Fitting a nanobody to a clostridial ArsR family protein

A tyrosine on a helix was the only aromatic residue in this site, which otherwise mixed aliphatic, polar and charged side chains. It belonged to the target, a bacterial regulatory protein of the ArsR family from Clostridium.

Target sequence, possibly one domain of the protein: MVNKRDDKHLNQHLLNNLSELFWVLSDATRIRILYALSEKEMCVCELARLLNNKQSSISHKLRILRNSKLVGFKRNGKRNIYFLNNPYAIEIINKAIEFRRN

Starting nanobody: QVQLQESGGGLVQPGGSLRLSCAASGFNLDIYTMSWVRQAPGEGREWVSDIYAMVDRTFYADSVKGRFTIARDNVKNTLYLLMDSLKSDDTAVYYCARKRRFRRPGDPPYDHWGQGTQVTVSS

All structures and rankings here were predicted by computation, and none was measured. Residues were numbered sequentially along each chain, without an antibody scheme. Each round made replacements in the template, the best design so far, and was judged against it.

Round 1 made Arg101Gln in the binder's CDR3, where arginine rested against target Tyr35, Ser38 and Ile90. The variant ranked about the same, so the template stayed. Glutamine kept the Tyr35 contact and hydrogen-bonded to target Asn94, while binder Arg103 gained a backbone hydrogen bond with Ser38. These bonds may have offset the lost packing.

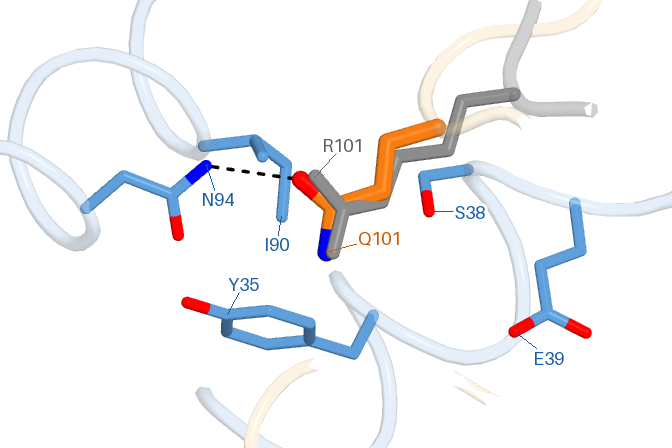
Arg101Gln near target Tyr35, Ser38, Ile90 and Asn94, with the old side chain gray, the new one orange and target residues blue. Dashes in these pictures mark polar contacts in a single prediction; the text counts only contacts that most of the models share.

Round 2 tried Arg57Ala in CDR2. This arginine hydrogen-bonded to the backbone of target Arg49 and Leu50 and lay against Leu50. The design ranked worse and could not be placed with confidence. Alanine can neither reach that far nor donate side-chain hydrogen bonds, so an anchor was probably lost.

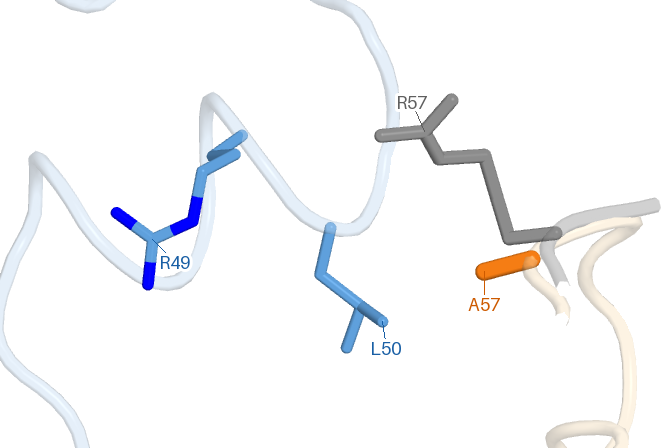
Arg57Ala beside target Arg49 and Leu50.

Round 3 combined Thr33Ile in CDR1 with Arg101Phe. The threonine hydrogen-bonded to target Glu39, and the arginine touched target Tyr35, Ser38 and Ile90. Together they ranked far worse, leaving no reliable complex. Both exchanged polar groups for hydrocarbon, and either could have been responsible.

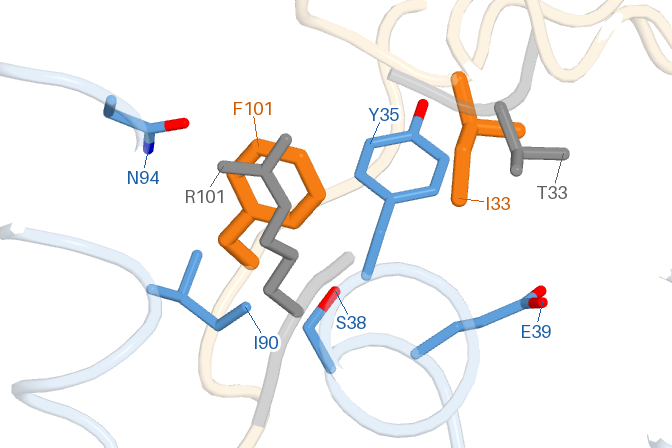
Thr33Ile and Arg101Phe with target Tyr35, Ser38, Glu39 and Ile90.

In round 4, Asp30Gln replaced a CDR1 aspartate that formed a salt bridge with the target's Arg101. The ranking hardly moved. Glutamine found no lasting partner, though binder Ile31 now met target Asn94. The salt bridge appeared dispensable.

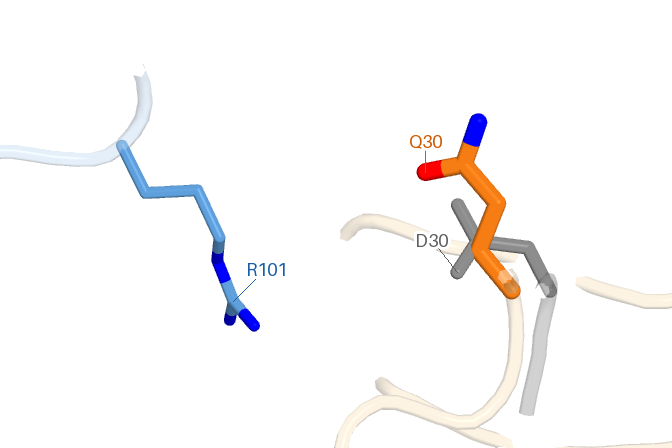
Asp30Gln beside target Arg101.

Round 5 tested Arg101Lys at the binder position facing target Tyr35, Ser38 and Ile90. Lysine ranked far worse, and its docking was uncertain. Since neutral glutamine had been tolerated, positive charge seemed less important than a flat, hydrogen-bonding end group, which arginine and glutamine share.

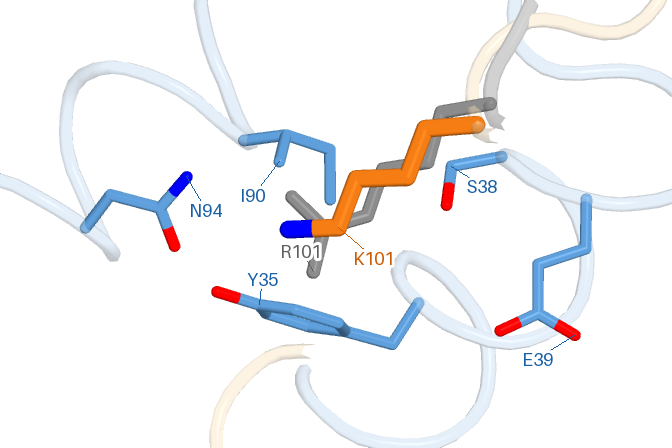
Arg101Lys near target Tyr35, Ser38 and Ile90.

Round 6 changed the same arginine, with the same neighbors, by Arg101Tyr. This ranked worse. The ring touched target Tyr35 and Ile90, and binder Ile31 and Tyr52 gained contacts, but binder Phe102 lost its backbone bond to target Ser38 and its packing against Ser38 and Leu84. The rigid ring probably displaced its neighbor.

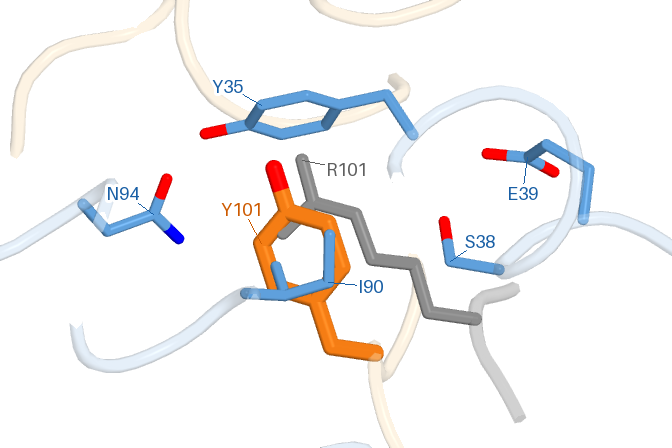
Arg101Tyr near target Tyr35, Ser38 and Ile90.

Round 7 made Asn28Thr in CDR1, where asparagine lay against target Arg101 and hydrogen-bonded to it. The result was roughly level with the template, still the starting design. Threonine only grazed the arginine, suggesting that the hydrogen bond had contributed little.

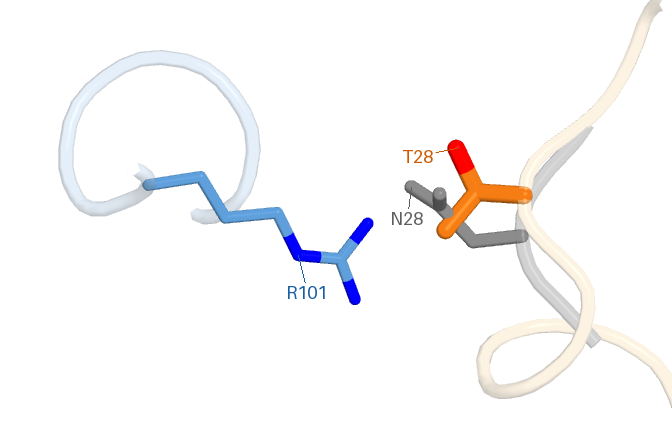
Asn28Thr beside target Arg101.

Round 8 paired Phe102Tyr with Pro109Leu in CDR3. The phenylalanine shared a backbone hydrogen bond with target Ser38 and nestled against Ser38, Leu84, Pro87 and Ile90; the proline had no persistent target contact. The pair ranked better and became the template. Tyrosine kept those contacts except Ile90, and leucine stayed off the target. The contacts did not explain the gain, and neither replacement could be credited alone.

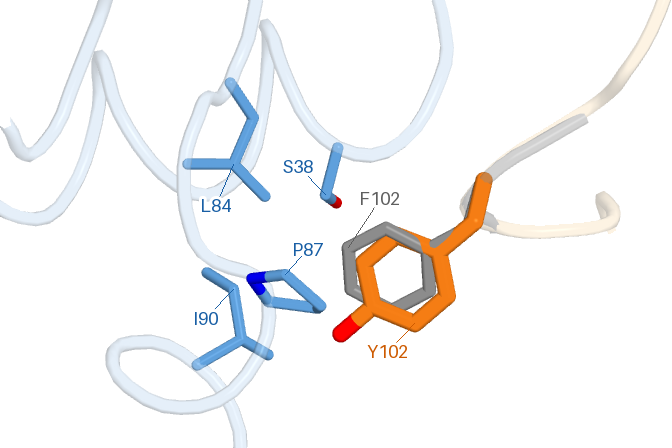
Phe102Tyr among target Ser38, Leu84, Pro87 and Ile90.

Round 9 applied Asp30Gly to the salt-bridge partner of target Arg101. It ranked about equally and was not kept. Glycine made no regular contact, while the binder's Arg101 regained packing against target Tyr35. Again the bridge seemed optional.

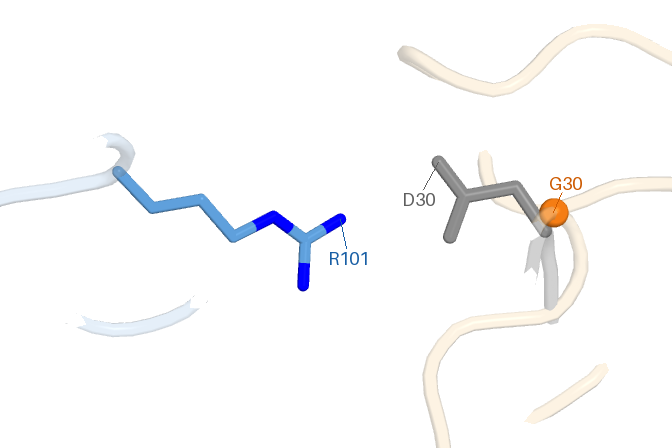
Asp30Gly beside target Arg101.

Round 10 repeated Arg101Tyr on the new template, where this binder arginine leaned on target Ser38. It ranked far worse, with no trustworthy placement. A ring here may have crowded binder Tyr102, although no contacts were available to confirm that.

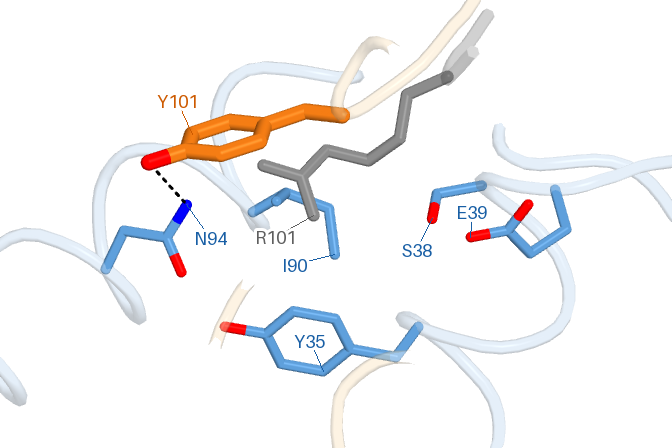
Arg101Tyr with target Tyr35, Ser38, Glu39 and Ile90.

In round 11, Arg103Tyr altered a CDR3 residue without a settled target partner. A worse ranking followed. Tyrosine brushed target Ser38 and Glu39, and binder Thr33 gained a backbone hydrogen bond to Glu39. These contacts did not account for the decline, though losing a positive charge near the glutamate might have mattered.

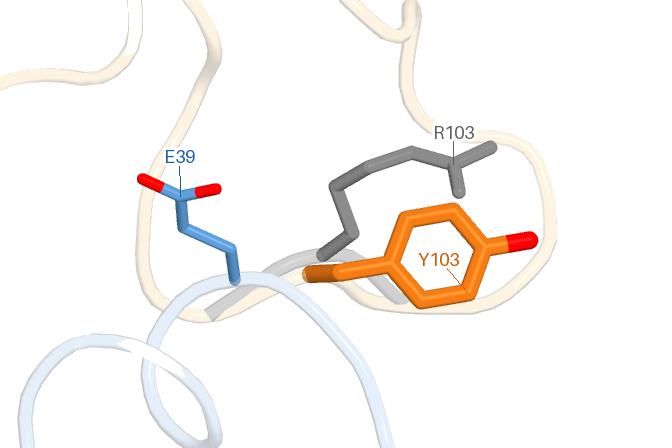
Arg103Tyr near target Glu39.

Round 12 made Tyr52Ile in CDR2, where tyrosine sat against target Leu50. Isoleucine ranked better and was carried forward. It touched the same leucine, so the cause was unclear; perhaps a compact aliphatic side chain fitted that hydrophobic surface more closely.

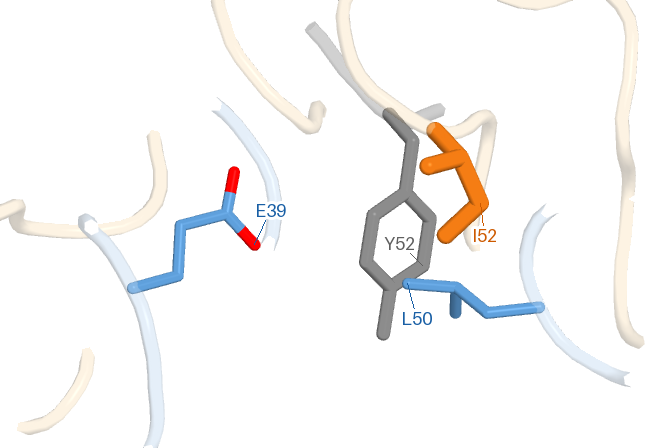
Tyr52Ile with target Glu39 and Leu50.

Round 13 tried Ile31Met in CDR1, at a residue then touching target Tyr35. The variant ranked worse. Methionine reached target Asn94 and Ile97 instead, while binder Ala53 met Tyr35 and binder Met54 met Ile97. The added contacts may have reflected a less favorable seating of the loops.

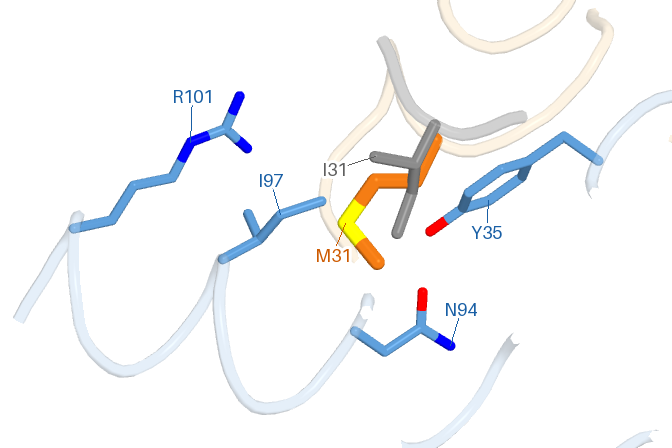
Ile31Met among target Tyr35, Asn94 and Ile97.

Round 14 tested Thr33Asn at the binder's hydrogen bond to target Glu39. It ranked far worse, and no dependable complex emerged. Asparagine can also donate hydrogen bonds, so threonine's shorter reach and branched shape probably mattered beyond polarity alone.

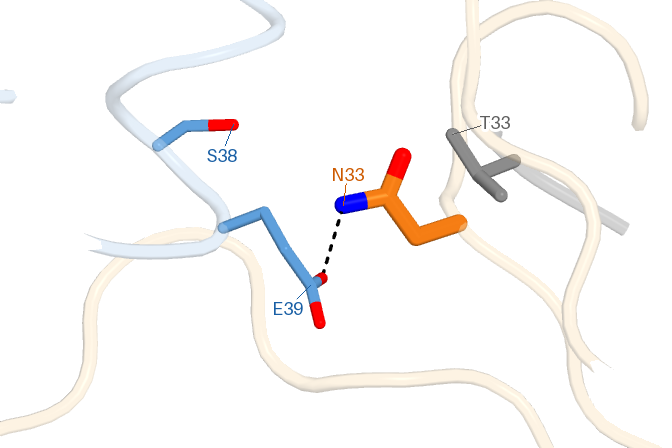
Thr33Asn beside target Ser38 and Glu39.

Round 15 made Asn28Trp, where the asparagine now only skimmed target Ile97 and Arg101. This ranked better and became the template. Tryptophan lay against target Arg101, plausibly because a broad aromatic face suits both the charged end and the aliphatic stem of arginine.

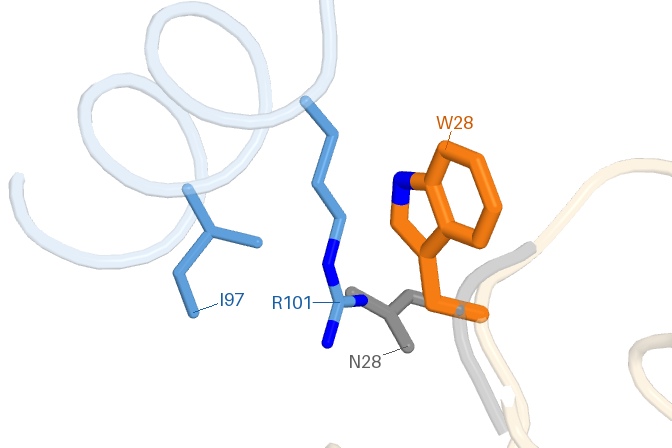
Asn28Trp near target Ile97 and Arg101.

Round 16 joined Asp30Ile and Thr33Val, replacing the partners of target Arg101 and Glu39, respectively. The combination ranked far worse and had no convincing placement. Valine resembles threonine but lacks its hydroxyl, making the Glu39 bond a likely casualty, although the effects were not separated.

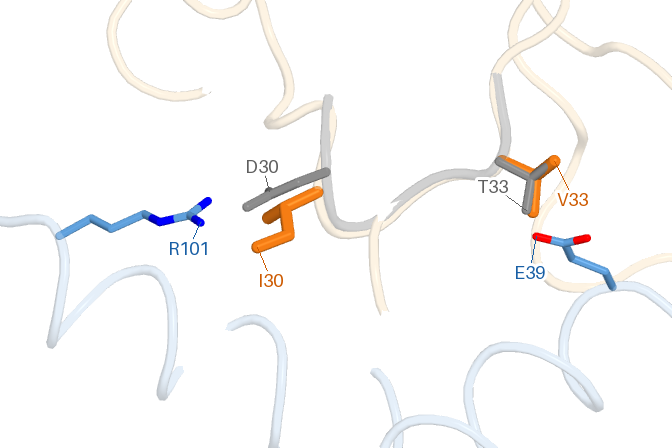
Asp30Ile and Thr33Val laid onto the template's pose, with target Glu39 and Arg101.

In round 17, Asp30Arg changed the aspartate bridging to target Arg101. The ranking was far worse. The new arginine held no stable contact, though binder Trp28 reached target Ile97. Since glutamine and glycine had been tolerated, repulsion between the arginines was a likelier cause than the missing bridge.

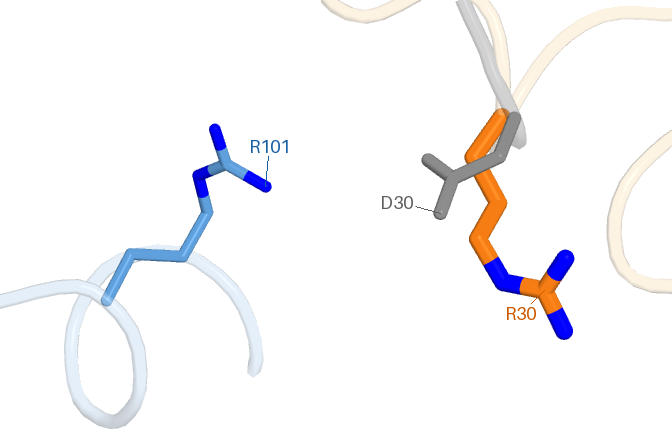
Asp30Arg beside target Arg101.

Round 18 made Tyr102Val, where tyrosine bonded backbone to backbone with target Ser38 and covered Ser38, Leu84 and Pro87. Valine ranked far worse, leaving the arrangement unresolved. It was probably too short to span that patch, and its branching may have disturbed the backbone bond.

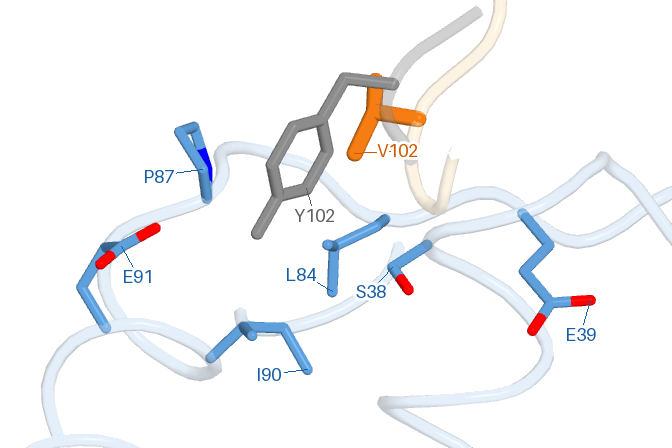
Tyr102Val laid onto the template's pose, with target Ser38, Leu84, Pro87 and Ile90.

The best design came from round 15 and carried Asn28Trp, Tyr52Ile, Phe102Tyr and Pro109Leu. It ranked far better than the start, with a confidently predicted interface.

Final sequence: QVQLQESGGGLVQPGGSLRLSCAASGFWLDIYTMSWVRQAPGEGREWVSDIIAMVDRTFYADSVKGRFTIARDNVKNTLYLLMDSLKSDDTAVYYCARKRRYRRPGDPLYDHWGQGTQVTVSS

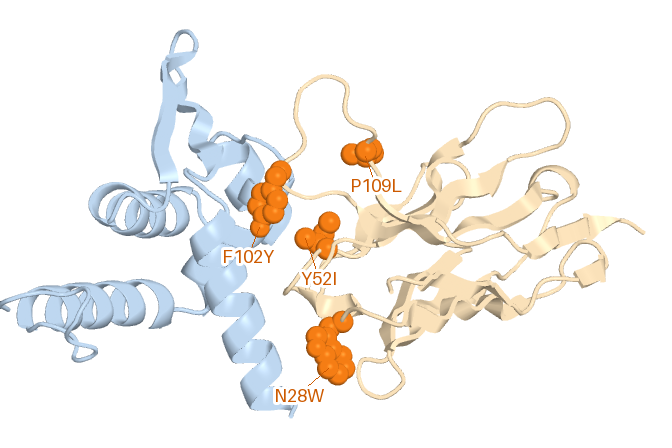
The final complex, with the target pale blue, the binder pale orange and side chains differing from the start as orange spheres.

The predictions favored a binder with precise polar anchors: Thr33 for target Glu39, and Arg57 for the backbone of target Arg49 and Leu50. In CDR3 they favored arginine or glutamine at 101, against target Tyr35, and an aromatic ring at 102, over target Leu84 and Pro87, with its backbone bonded to Ser38. They also preferred isoleucine at binder position 52, against target Leu50, and tryptophan at 28, against target Arg101. Binder position 30 accepted aspartate, glutamine or glycine, but not arginine. Other binder choices to avoid, by these predictions, were methionine at 31, asparagine at 33, alanine at 57, lysine or tyrosine at 101, valine at 102 and tyrosine at 103.